The starting design is a 79-residue minibinder that lays two helices and a loop against a helical surface of the bacterial large ribosomal subunit protein uL29.

Target sequence: MKTKDKKALHGKTLQELNAQLLEARNELHSLKLDKSLIKLKNTRSIFEKRKEIAQILTIIKIKEPPAGGQGK

Starting binder: SHEPYYEDSSEVINAFRELYEGYIIETDGIKEKIDLLEDFKDLLNEFLEEYPFSEKSKIEIEIILNNIDKDLKELKKLQ

Binder L19, L36 and F40 gather around target F47, while A15 and F16 cover target A54. The binder's own F47 and its Y51 rest on target T58. Around these contacts, binder acids meet the target's positive charges: E18 and E26 pair with R50, D39 with R44, and E46 and E50 with K6.

All structures and binding outcomes here are computed estimates, and none has been measured. Each step is made from the best design so far and compared with it.

## Step 1: E18->D and E26->R

What happens when one acid in the first helix is shortened and another turns positive?

Result: Predicted affinity falls sharply. Both glutamates formed salt bridges with target R50, and the variant has no reliable pose. Aspartate may fall short and arginine may repel R50, but their effects cannot be separated.

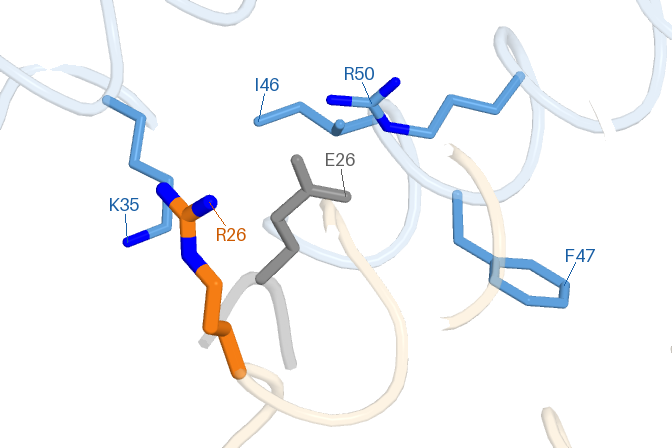
E26->R overlaid on the earlier pose, with the old side chain gray, the new one orange, and target K35, I46, F47 and R50 blue. These views use one predicted model apiece and draw its polar contacts as dashes; a bond that most other predictions lack is treated as absent in the text.

## Step 2: D35->E

Does a longer acid matter here on the second helix?

Result: Predicted binding is about the same. Aspartate only grazed target R44, and glutamate finds no lasting partner. Contacts shift elsewhere, with binder Y23 replacing F40 against target F47, for no net benefit.

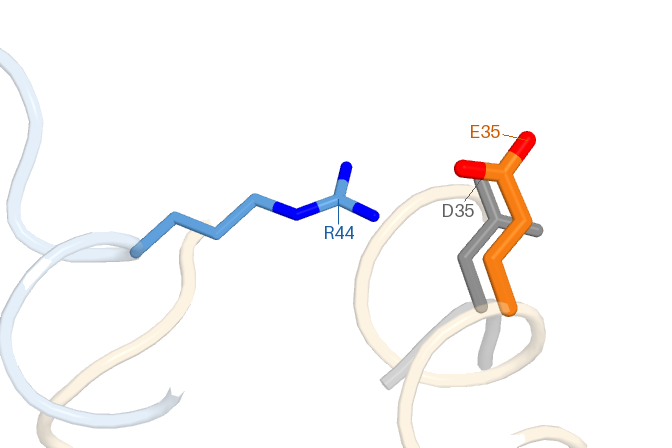
D35->E beside target R44.

## Step 3: L19->E

Can an acid stand in for this first-helix leucine?

Result: The modelled interaction gets far weaker. Leucine lay against target F47, R50 and K51, and the variant cannot be placed with confidence. Despite the positive charges, this patch probably favors a nonpolar partner for its aromatic ring and long side-chain stems.

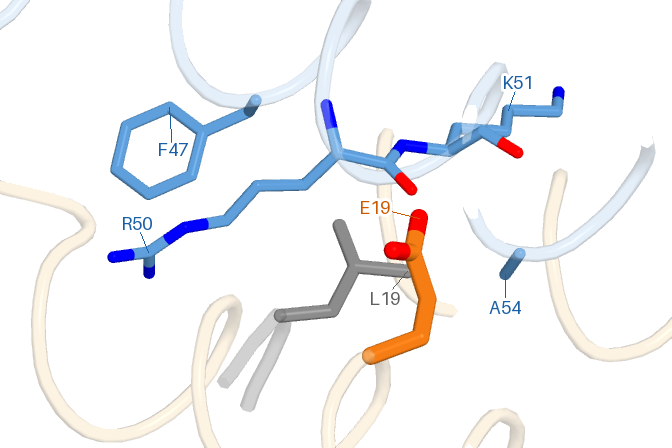
L19->E among target F47, R50, K51 and A54.

## Step 4: S9->Y and L19->Y

What do two tyrosines do on the first helix?

Result: The variant is predicted to bind worse. Serine only brushed target K61, whereas leucine was well embedded. No dependable pose emerges, so crowding at position 19 is only a possibility, and S9->Y may contribute.

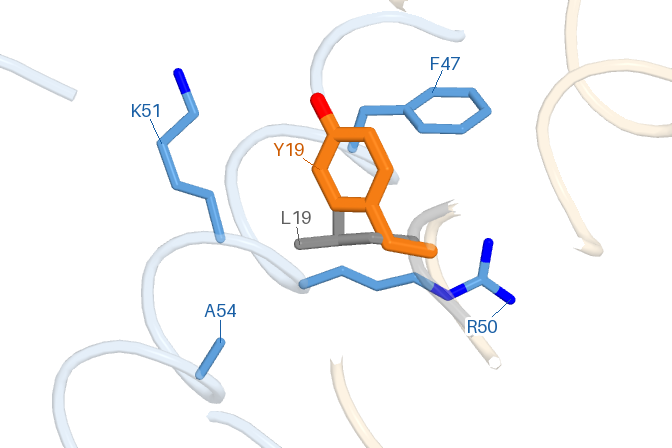
L19->Y with target F47, R50, K51 and A54.

## Step 5: E11->L

How does a nonpolar replacement for this first-helix acid fare?

Result: Predicted affinity holds level. Glutamate rested on target L57, which leucine scarcely reaches, while binder Y51 picks up target I59. A greasier side chain does not guarantee closer packing.

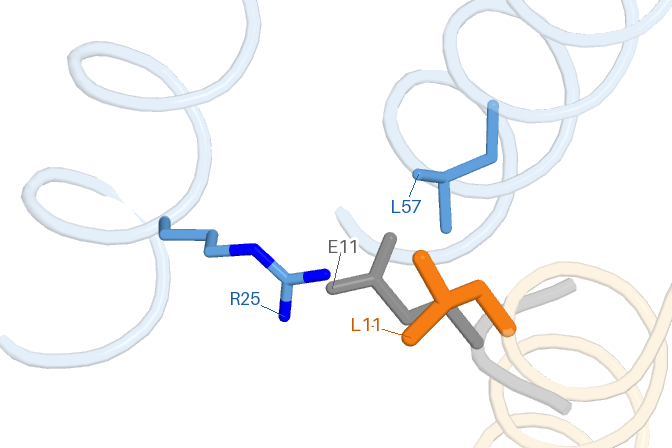
E11->L near target R25 and L57.

## Step 6: V12->S

What if the neighboring valine becomes small and polar?

Result: The modelled interaction is essentially unchanged. Serine keeps valine's contact with target L57 and adds T58, suggesting that a small side chain is enough here.

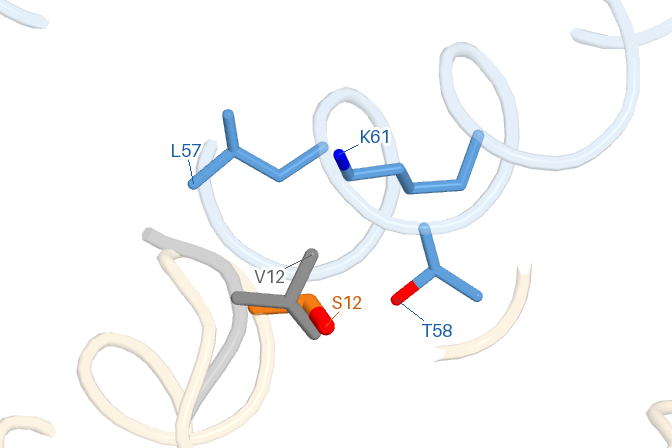
V12->S facing target L57, T58 and K61.

## Step 7: E11->D

Does shortening the acid at position 11 make a difference?

Result: The variant is predicted to bind about as well. It trades packing against target L57 for a salt bridge with K61, and the two may roughly balance.

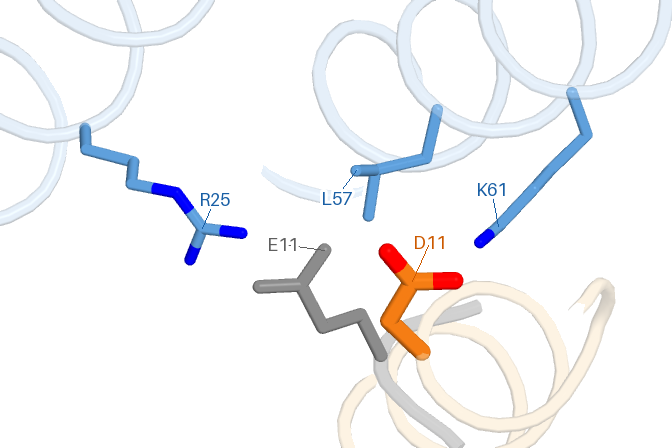
E11->D with target R25, L57 and K61.

## Step 8: E18->T

How does a neutral threonine compare with this first-helix glutamate?

Result: Predicted affinity falls. The variant's pose is uncertain, but short, uncharged threonine cannot reproduce the salt bridge with target R50, a plausible reason for the drop.

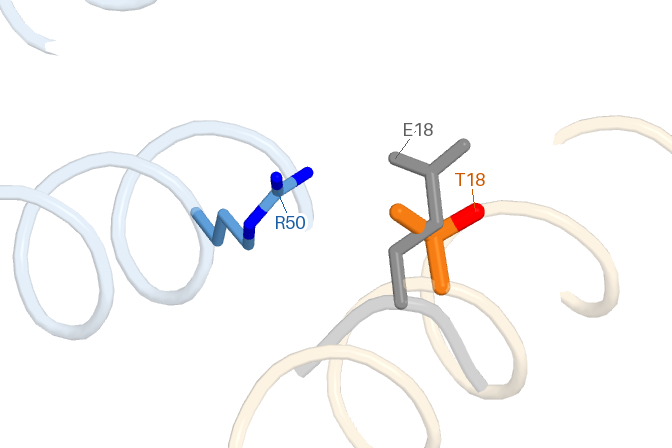
E18->T beside target R50.

## Step 9: Y51->F

Does the loop tyrosine need its hydroxyl?

Result: Predicted binding stays much the same. Phenylalanine covers target T58, K61 and I62 just as tyrosine did, so the ring seems to do the work in this design.

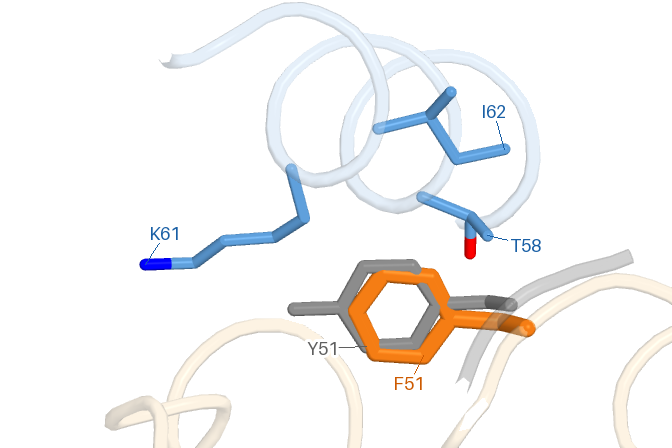
Y51->F against target T58, K61 and I62.

## Step 10: D8->Q and L19->D

What if the first helix loses an acid at one position and gains one at another?

Result: The design is far less likely to bind, by the model. D8 made a backbone hydrogen bond with target K61, and L19 sat against target F47, R50 and K51. No convincing pose remains. Charge at position 19 is the likelier culprit given step 3, though D8->Q is not tested alone.

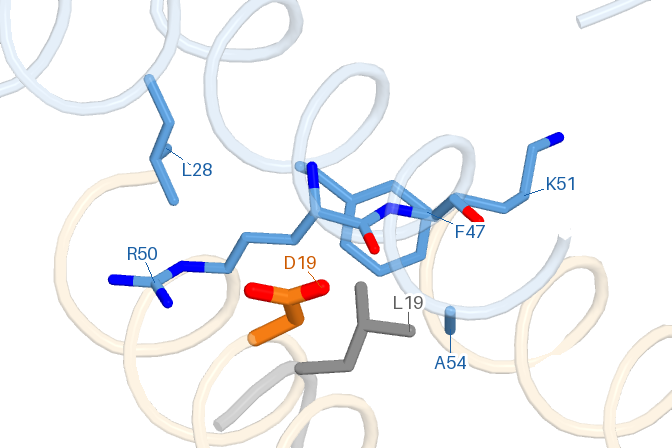
L19->D overlaid on the earlier pose, near target F47, R50, K51 and A54.

## Step 11: F16->V and D39->T

What comes of putting a short, branched residue in each helix?

Result: Predicted affinity drops steeply. F16 covered target A54, and D39 paired with target R44. The variant has no trustworthy placement, and lost bulk, lost charge or both could be responsible.

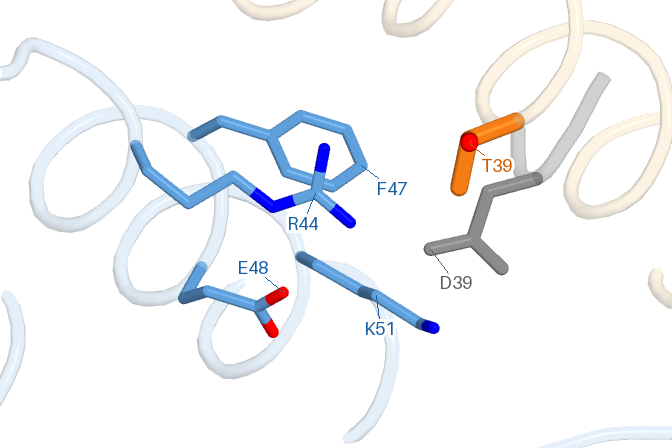
D39->T among target R44, F47, E48 and K51.

## Step 12: D28->E

Does acid length matter in the loop between the helices?

Result: Modelled binding hardly moves. Aspartate only skimmed target T43, and glutamate makes no consistent contact, as might be expected at the interface's edge. The starting design remains the best design so far.

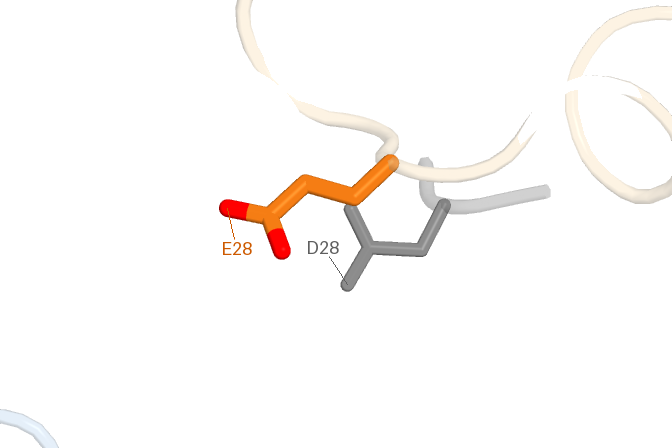
D28->E, with no target residue close enough to draw.

## Step 13: L43->F

How does an aromatic ring fare in place of this second-helix leucine?

Result: The variant is predicted to bind better, and L43->F is carried forward. Phenylalanine keeps leucine's contacts with target K51 and Q55 and also reaches A54, probably filling spare space. Elsewhere, binder Y6 meets target I62, V12 meets target T58, and E11 pairs with target K61.

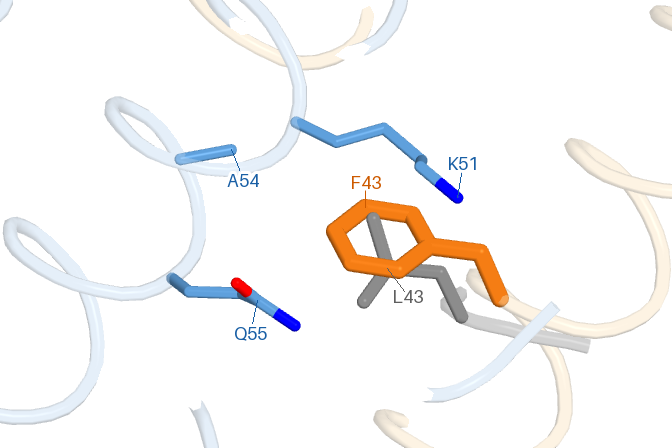
L43->F against target K51, A54 and Q55.

## Step 14: V12->L

What does one more carbon do at this first-helix position?

Result: The modelled interaction gets weaker. Both residues touch target L57 and T58, so the contacts do not explain the loss. Since serine was tolerated earlier, room may be limited.

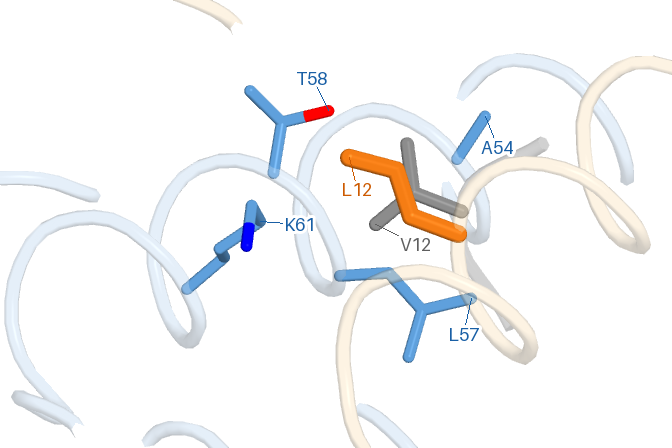
V12->L near target A54, L57, T58 and K61.

## Step 15: D39->M and Y51->I

Can nonpolar chains replace the second-helix acid and the loop ring?

Result: The variant is predicted to bind far worse. In the best design so far, D39 pairs with target R44 and K51, while Y51 hydrogen-bonds to target H10 and lies against T58 and I62. Methionine lacks the charge, and isoleucine the ring and hydroxyl. With no reliable pose, either could be to blame.

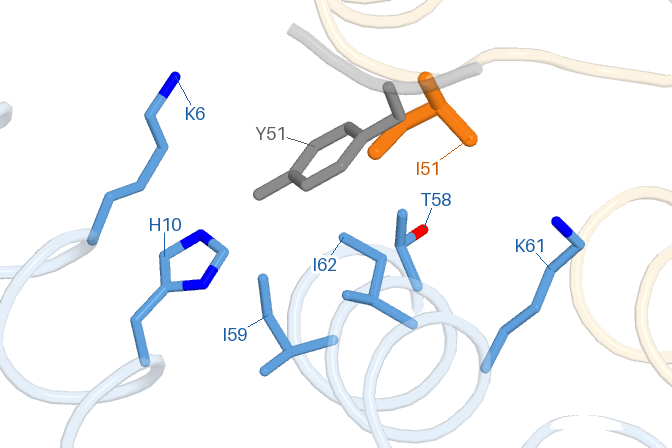
Y51->I with target residues including H10, T58 and I62.

## Step 16: E26->P

What does proline do late in the first helix?

Result: Predicted affinity falls. Glutamate touched target K35 and paired with R50, whereas proline holds no stable contact. Binder E18 also loses target R50, E32 loses target T43, and D39 loses target F47. Proline's constrained backbone may spread the disturbance.

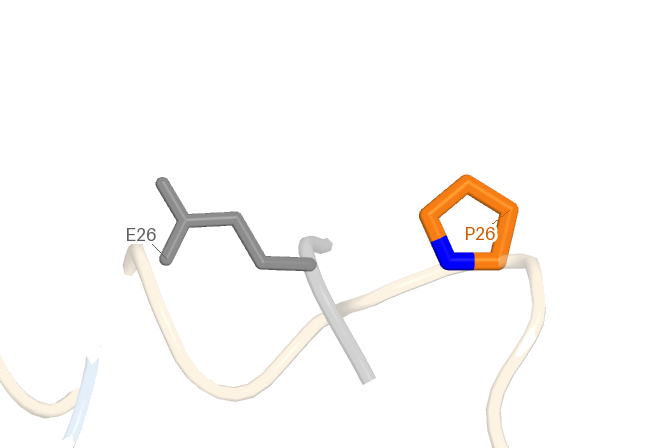
E26->P with the old binder overlaid on the new pose and no target residue close enough to draw.

## Step 17: L36->R and Y51->E

How do new charges in the second helix and the following loop fare?

Result: Binding is less likely, by the model. L36 lay against target R44 and F47, and Y51 against target H10, T58 and I62. The new pose is uncertain. Arginine may repel R44 and glutamate may cover less surface than the ring, but neither effect is isolated.

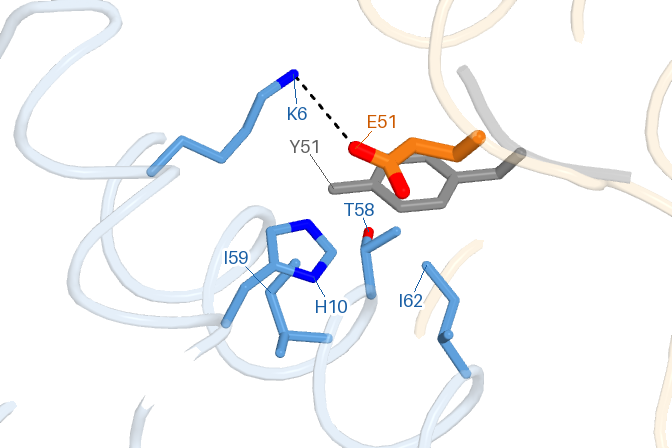
Y51->E near target K6, H10, T58, I59 and I62.

## Step 18: D39->E and F40->A

What happens when a second-helix acid grows and its neighbor shrinks?

Result: Predicted affinity rises, and both substitutions are kept. E39 retains the salt bridge with target R44 and contact with F47, loses the pairing with K51, and stays near the like-charged E48. Alanine still touches target F47, while the Y6 and E11 contacts gained in step 13 disappear. The contacts do not explain the gain, although the pair may let the helix settle more comfortably.

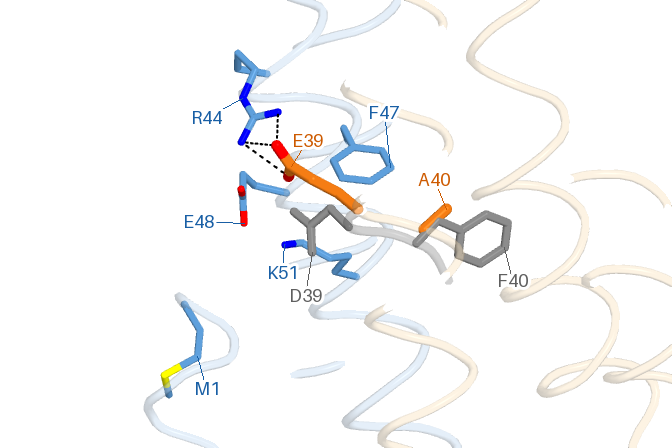
D39->E and F40->A with target residues including R44, F47, E48 and K51.

## Step 19: F47->Q

What if the binder's F47, on the second helix, becomes a polar amide?

Result: The modelled interaction gets far stronger, and the substitution is kept. The ring lay against target Q55 and T58, whereas glutamine hydrogen-bonds to Q55. Binder Y51 also gains a hydrogen bond to Q55, though E46 loses its salt bridge with target K6. Satisfying the target's amide probably suits this spot better than covering it with a ring.

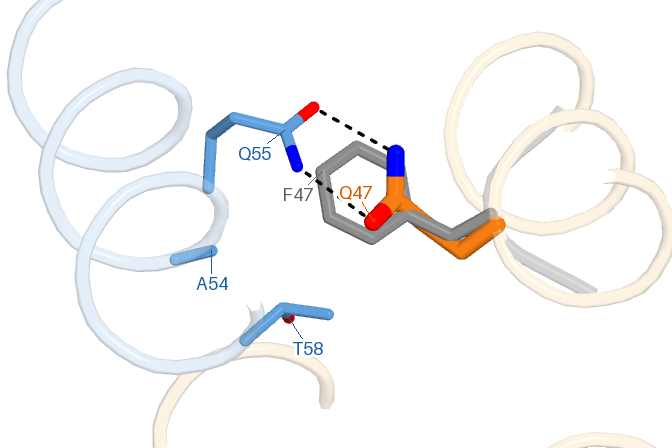
Binder F47->Q beside target A54, Q55 and T58.

## What this target wants

The best design overall carries L43->F, D39->E, F40->A and F47->Q, and is predicted to bind far better than the start, with a confidently modelled interface.

Final binder: SHEPYYEDSSEVINAFRELYEGYIIETDGIKEKIDLLEEAKDFLNEQLEEYPFSEKSKIEIEIILNNIDKDLKELKKLQ

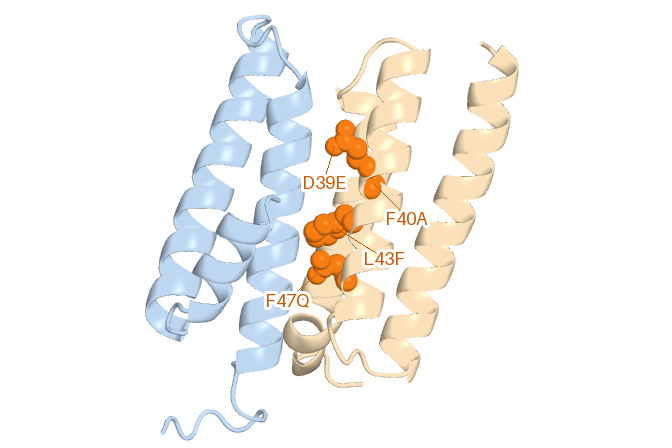
The final complex, with the target pale blue, the binder pale orange and side chains that differ from the start as orange spheres.

The predictions favor a nonpolar center, with binder L19 and L36 around target F47, F16 on target A54, and F43 spanning target K51, A54 and Q55. Alanine suffices at binder position 40, at least alongside E39. Next to this center they favor glutamine at binder position 47 to hydrogen-bond with target Q55, and probably an aromatic ring at 51 over target T58 and I62.

Around the rim they favor acids, with binder E26 facing target R50 and E39 facing target R44. E18 also seems worth keeping, although its salt bridge is absent from the final model. Binder positions 11, 28 and 35 tolerate the substitutions tried.

The clearest things to avoid, by the model, are an acid at binder position 19, proline at 26, threonine at 18 and the extra bulk of leucine at 12. Removing the acid at 39 or the ring at 51 also looks risky, though that evidence comes only from paired substitutions.